Mutational analysis of a nanobody against a DUF559 domain-containing protein

The target is a DUF559 domain-containing protein from Devosiaceae, or possibly one domain of it: MRHEPTEAERKLWLILRNRRFANYKFRRQVPIGPYIADFVCYSAKLIVEADGSQHALDDIDKTRDAELIRRGFRLLRLWNNDILARSENVADAIWAALQGEAS

The starting nanobody, numbered sequentially and not by an antibody scheme, is: DVQLVESGGGLVQPGGSLRLSCAASGDIFRITYMGWYRQAPGKQRELVATIKDDGSTNYADSVKGRFTISRDNAKNTVYLQMNSLRPEDTAVYYCNAIIEERGYGLMAYWGQGTLVTVSS

The two are predicted to dock like this:
Amino acid sequence: MRHEPTEAERKLWLILRNRRFANYKFRRQVPIGPYIADFVCYSAKLIVEADGSQHALDDIDKTRDAELIRRGFRLLRLWNNDILARSENVADAIWAALQGEAS
Amino acid sequence: DVQLVESGGGLVQPGGSLRLSCAASGDIFRITYMGWYRQAPGKQRELVATIKDDGSTNYADSVKGRFTISRDNAKNTVYLQMNSLRPEDTAVYYCNAIIEERGYGLMAYWGQGTLVTVSS
């Protein structure tokens, strides 16, 4: 869907490449059905996406999210402000999602 | 529109106890996961305890037997009872919640942190 990453998406990619996550392979801009997911870890079935707007919850395409979830993915959204200003919080949330769902 | 508010931090002597609270407010469908993390000066942030919506819990080895996490689903609140406190428990404690949003999957929220100081 997006071919040019935002600042938050670039920062999130740097977080995901940190050695803390070395056992988890994340891929960028991954086609899943008719949609493109920002970041995907297939082994954990986890999609991680930056959310750039306080209004995004009202405008998010429910059909897209429901289809990704139907295909077996968990979708973790992270606020851009958290990604940019509180990167340790973001890393911990991703880690928790990976640990809780890694079986 | 969702906010997490921590309370209960402070100064306590070694061997003492504190109870931290973290209340989630706003337009909430379902909280699937809540937890506590901590960060001491100069150290990496670490997981302390987590609790899922089914009541299952997990604890860091360093706090097992001393700390107890619990949740009150009617109040959307998680508690961390900290007993037998040690100077190495000194840190800023952060509440985290992962909340299912209607039709949008999961969203992570964090509180601003509450300082716990264990000092004689």

All structures and outcomes described here come from computational prediction, and none has been measured in an experiment.

The first variant, Gly103Val, adds a branched side chain to the binder's CDR3 loop. The starting design, which serves as the parent, has no reliable position on the target, so the contacts of Gly103 are unknown. Predicted binding is reduced. The variant cannot be placed reliably either, which leaves the loss unexplained.

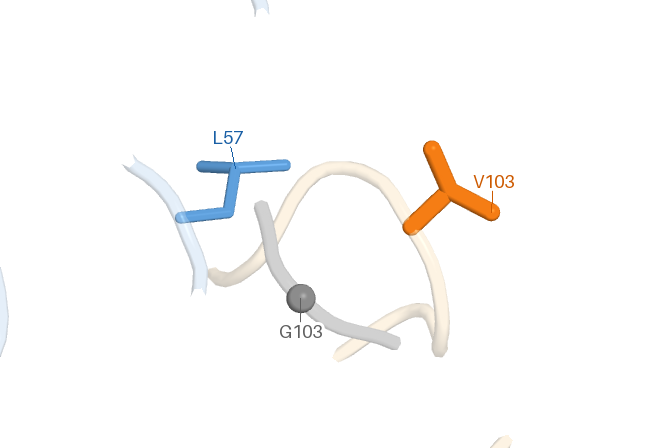
Gly103Val near target Leu57, with the old binder laid onto the new pose, the old residue in gray, the new in orange and the target in blue. These views use one predicted model apiece and draw its polar contacts as dashes; only those that persist from model to model count as bonds in the text.

Leu106Tyr replaces a CDR3 leucine, also without known partners, by a larger aromatic residue. Predicted binding is essentially unchanged, and the parent is retained. This variant does settle into a defined position, with the Tyr106 backbone hydrogen bonded to the backbone of target Leu75 and Arg77. Tyr106 also lies against target Ala102 and Ser103 and bonds to the latter's backbone. CDR3 thus appears able to pair with a target strand, although tyrosine brings no advantage.

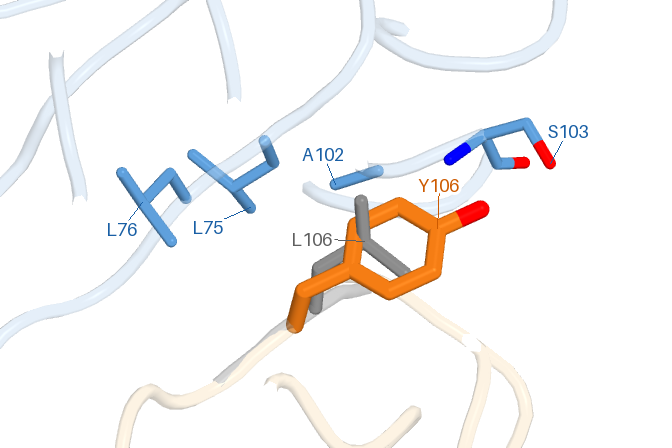
Leu106Tyr with target Leu75, Leu76, Ala102 and Ser103.

Arg102Tyr trades a positive CDR3 residue with no assignable contacts for a neutral ring. The variant comes out level with the parent in the prediction and is not kept. Its placement remains uncertain, so it says little about what this position needs.

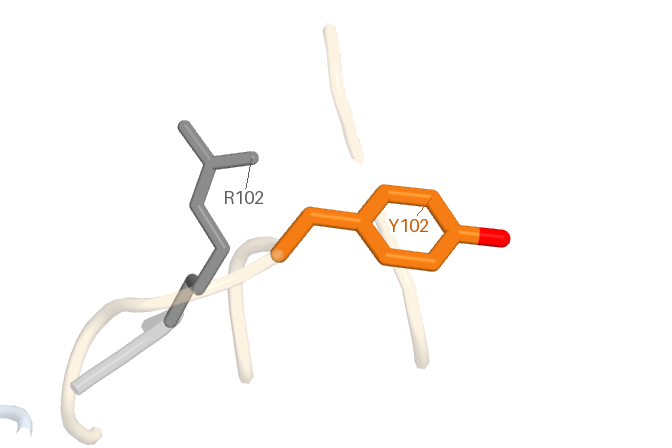
Arg102Tyr, with the old binder laid onto the new pose and no target residue near enough to draw.

Gly103Glu/Gly105Gln/Leu106Phe/Tyr109Arg alters four CDR3 residues of unknown contacts, removing two flexible glycines and introducing two charges. The result is a predicted loss. No dependable pose emerges, and the loss cannot be assigned to any one mutation.

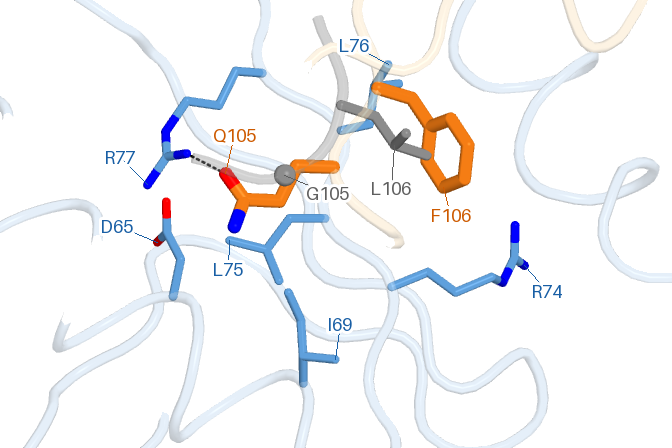
Leu106Phe and Gly105Gln with target Asp65, Ile69 and Arg74 to Arg77.

Leu106Asp puts a short acidic side chain in place of the parent's unplaced leucine. The variant comes out behind in the prediction. Its contacts are unresolved, but since tyrosine is tolerated here, the position may suit a largely nonpolar side chain better than a charged one.

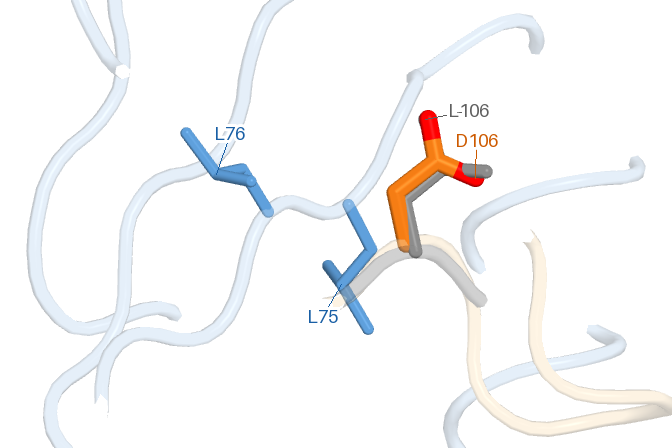
Leu106Asp with target Leu75 and Leu76.

Further along CDR3, Ala108Glu adds length and negative charge to a small residue whose surroundings are undefined. Predicted affinity is lower. Without a trustworthy pose, the effects of size and charge cannot be separated.

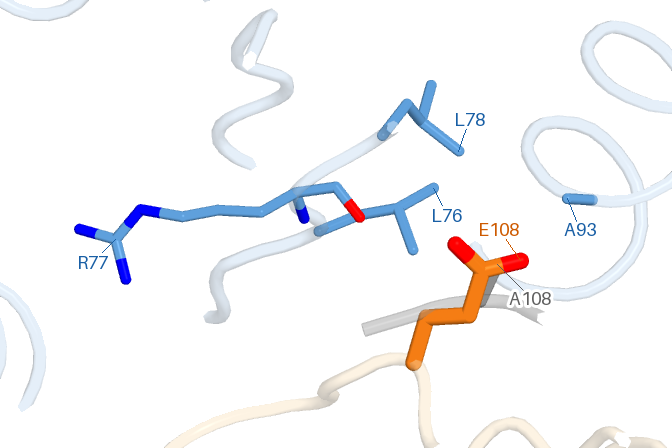
Ala108Glu with target Leu76, Arg77, Leu78 and Ala93.

Gly103Phe/Tyr104Asp/Met107Ile/Tyr109Phe redistributes aromatic groups along CDR3 and adds an acid, again at residues with no established partners. Predicted binding is reduced. The binder's position stays unsettled, and no contact accounts for the result.

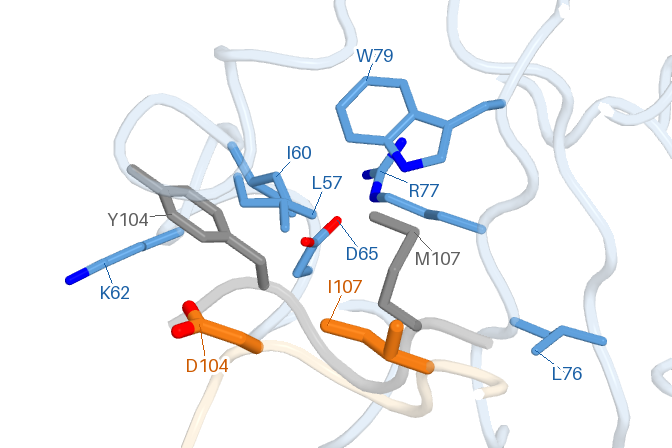
Tyr104Asp and Met107Ile with target residues including Lys62, Asp65, Arg77 and Trp79.

Ala108Val enlarges the same unplaced alanine without adding charge. This too gives a predicted loss and no dependable pose. Because both glutamate and valine fall behind alanine, limited room at position 108 is a plausible inference.

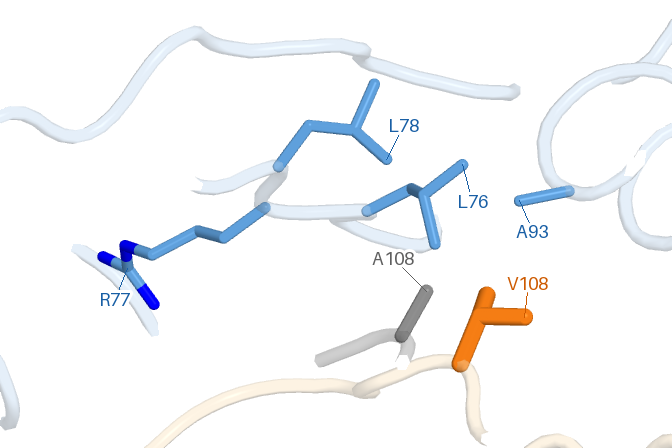
Ala108Val with target Leu76, Arg77, Leu78 and Ala93.

Met107Arg exchanges a CDR3 methionine of unknown contacts for a long, positively charged side chain. The modelled interface improves greatly, and this variant becomes the parent. In a now well-defined pose, Arg107 forms a salt bridge with target Asp51 and rests against target Arg77 and Trp79. Arginine probably suits this site because its aliphatic stem can pack while its tip reaches the acid, apparently outweighing the nearby like charge of Arg77.

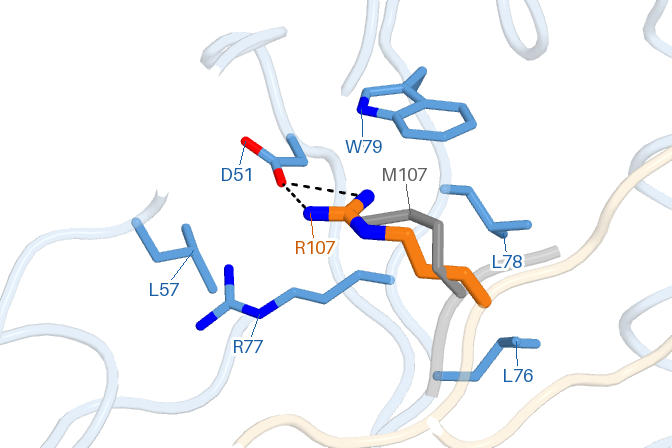
Met107Arg with target residues including Asp51, Arg77 and Trp79.

Thr32Asn/Tyr33Val/Asp53Ser/Gly105Leu spans all three CDRs. In the parent, Thr32 and Asp53 make no consistent contact, Tyr33 lies against target Ala96, and Gly105 only grazes target Asp65, Ile69 and Leu75. There is a large predicted gain, and all four mutations are carried forward.

Leu105 now packs against target Leu75 and Arg77, while Val33 keeps a faint contact with Ala96. Target Glu101 gains hydrogen bonds from binder Ser53 and the Asp54 backbone, and its own backbone bonds to Asn32. Binder Lys52 meets target Gln99 and Glu101. Binder Tyr104 leaves target Lys62, and the charges of Arg107 and target Arg77 are no longer close. Filling space beside the target strand and removing an acid near Glu101 could both help, but their contributions are not isolated.

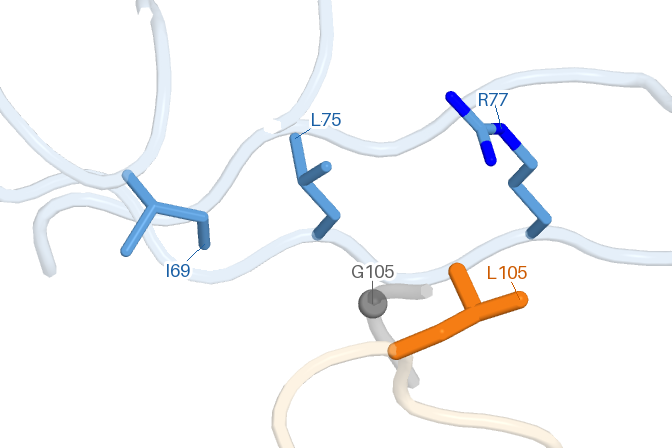
Gly105Leu with target Ile69, Leu75 and Arg77.

Lys52Tyr/Ser53Gln/Asn96Tyr/Arg102Gln changes CDR2 and CDR3. In the parent, Lys52 hydrogen bonds to the backbone of target Gln99, Ser53 bonds to Glu101, Asn96 brushes the target helix between Asn89 and Ala96, and Arg102 touches Leu57. Predicted affinity stays about the same, so the parent stands. Tyr52 lies against target Gln99 and Gly100, Tyr96 grazes Ala96, and neither glutamine holds a contact. New framework contacts with target Asn89, Val90 and Asp92 may offset the lost hydrogen bonds and packing.

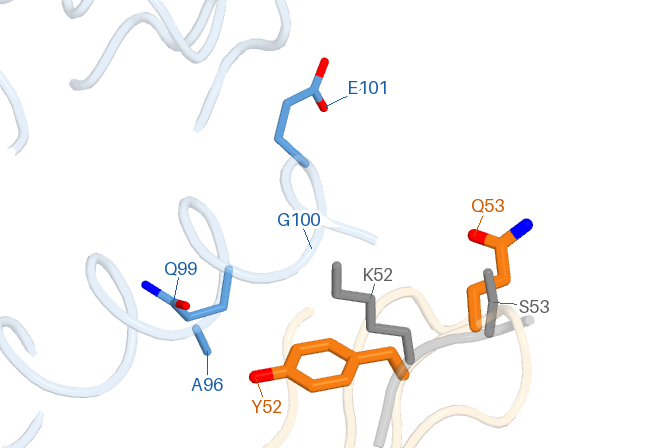
Lys52Tyr and Ser53Gln with target Ala96, Gln99, Gly100 and Glu101.

Leu106Ile moves the branch point of a residue that pairs its backbone with target Leu75 and Arg77 and packs against Leu75 and Leu76. The modelled interface deteriorates sharply. Ile106 keeps all these contacts, so they do not explain the loss. Elsewhere, binder Tyr104 loses its hydrogen bond to target Asp65, Arg102 leaves Leu57 and Lys52 leaves Glu101, despite added contacts with target Asp92, Ala93 and Trp95. Branching next to the backbone may shift how the loop sits.

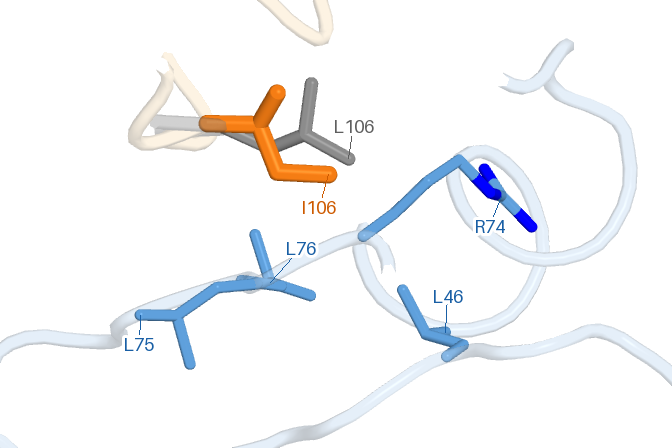
Leu106Ile with target Leu46, Arg74, Leu75 and Leu76.

Met34Ser/Ile98Leu/Tyr104Asp/Arg107Met combines a residue outside the interface, Met34, with three inside it. Ile98 covers target Ala93, Ala96 and Ala97, Tyr104 bonds to Asp65 and lies against Ile69 and Leu75, and Arg107 pairs with Asp51. The variant comes out behind in the prediction. Leu98 retains the alanine contacts, and Met107 still meets target Arg77 and Trp79 but lacks the salt bridge and a hydrogen bond to the Arg77 backbone. Asp104 touches target Ile69 and Arg74 and gains a backbone bond to Leu75, but gives up Asp65. The lost polar interactions are a likely cause, though no single mutation can be blamed.

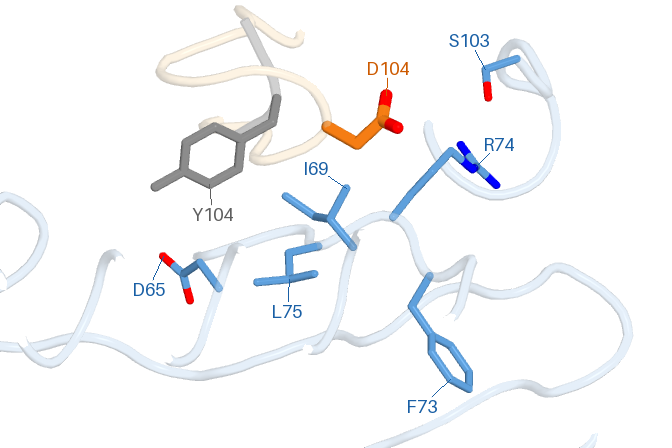
Tyr104Asp with target residues including Asp65, Ile69, Arg74 and Leu75.

Leu105Met substitutes a flexible, unbranched chain for the leucine resting on target Leu75 and Arg77. Predicted affinity is much lower. Met105 keeps only Arg77, while binder Tyr104 loses its hydrogen bond to target Asp65 and Trp110 loses touch with target Asp82. The shape of leucine, beyond its hydrophobicity, seems to matter here.

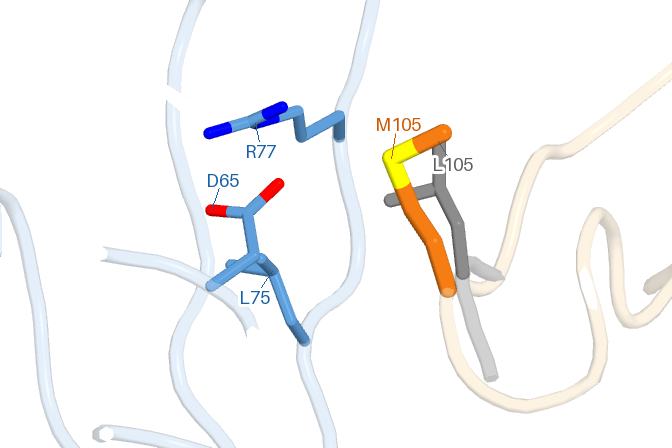
Leu105Met with target Asp65, Leu75 and Arg77.

In CDR2, Asn58Lys lengthens and charges a residue that has no regular contact with the target. Predicted binding is improved, and the variant becomes the parent. Lys58 hydrogen bonds to target Gln99, probably because it spans a gap too wide for asparagine. Framework Tyr37 also gains contact with target Trp95, although binder Lys52 and Asp54 cease to pack against Gln99 and Glu101, respectively.

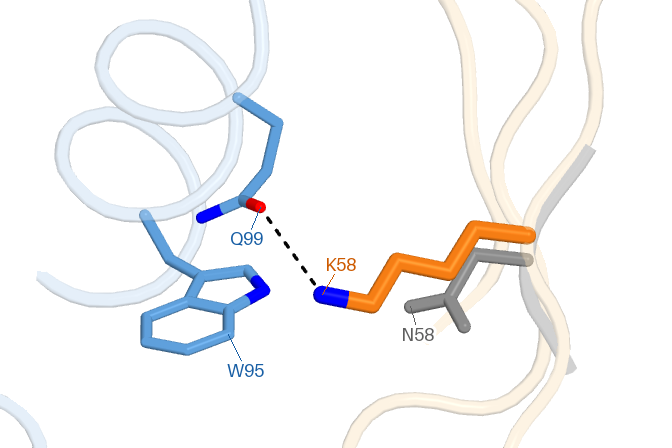
Asn58Lys with target Trp95 and Gln99.

Leu106Asn places a polar amide where leucine pairs with the target strand and touches Leu75 and Leu76. The predicted loss is large, and the binder can no longer be positioned reliably. Together with the aspartate result, this suggests that strand pairing needs the support of a nonpolar side chain, even though the hydrogen bonds belong to the backbone.

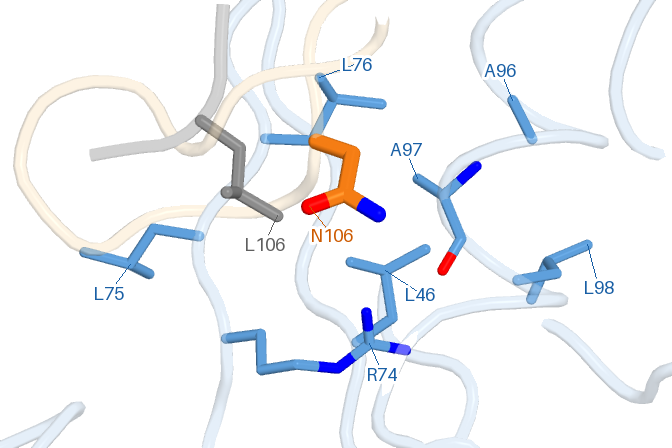
Leu106Asn laid onto the earlier design's pose, with target residues including Leu46, Leu75 and Leu76.

Leu105Ile swaps the leucine against target Leu75 and Arg77 for its isomer. The variant falls far behind in the prediction. Ile105 keeps both partners and also reaches target Asp65, but neighbouring Tyr104 loses its hydrogen bond to Asp65 and its packing against Asp65 and Ile69. As with methionine, the replacement may unseat the tyrosine that leucine accommodates.

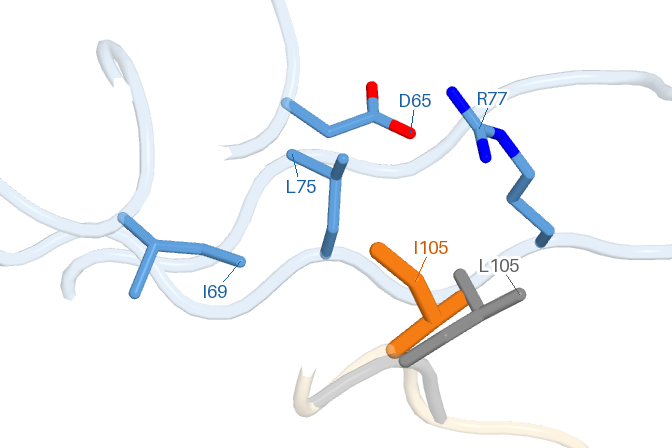
Leu105Ile with target Asp65, Ile69, Leu75 and Arg77.

The best design overall is Thr32Asn/Tyr33Val/Asp53Ser/Asn58Lys/Gly105Leu/Met107Arg, which has a confidently modelled interface and comes out far ahead of the start in the prediction.

Its sequence is: DVQLVESGGGLVQPGGSLRLSCAASGDIFRINVMGWYRQAPGKQRELVATIKSDGSTKYADSVKGRFTISRDNAKNTVYLQMNSLRPEDTAVYYCNAIIEERGYLLRAYWGQGTLVTVSS

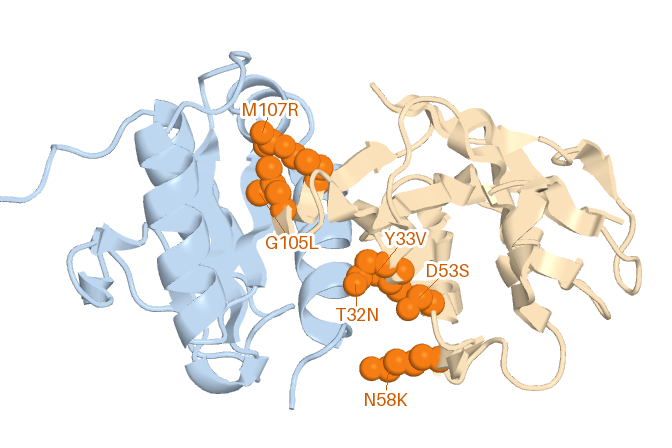
The whole final complex, with the target in pale blue, the binder in pale orange and the side chains that differ from the start as orange spheres.

The predictions favor a binder whose CDR3 residues 104 to 107 run along the target strand from Leu75 to Arg77. Position 107 prefers arginine, which reaches target Asp51 and gives the clearest predicted gain from a single mutation. Positions 105 and 106 are well served by leucine, and Tyr104 appears to contribute through its hydrogen bond to target Asp65, which disappears in several losing variants. On the target helix, binder Ile98 and Val33 cover an alanine-rich patch, Tyr37 meets Asp92 and Trp95, and framework Arg45 forms salt bridges with Glu88 and Asp92, although none of these is tested alone. A long hydrogen bond donor at binder position 58 extends the interface at target Gln99.

The predictions disfavor short polar or acidic residues at binder position 106 and, in the starting design, glutamate or valine in place of Ala108. They also warn against seemingly conservative swaps along the paired strand, since isoleucine at 105 or 106 and methionine at 105 each bring a large predicted loss.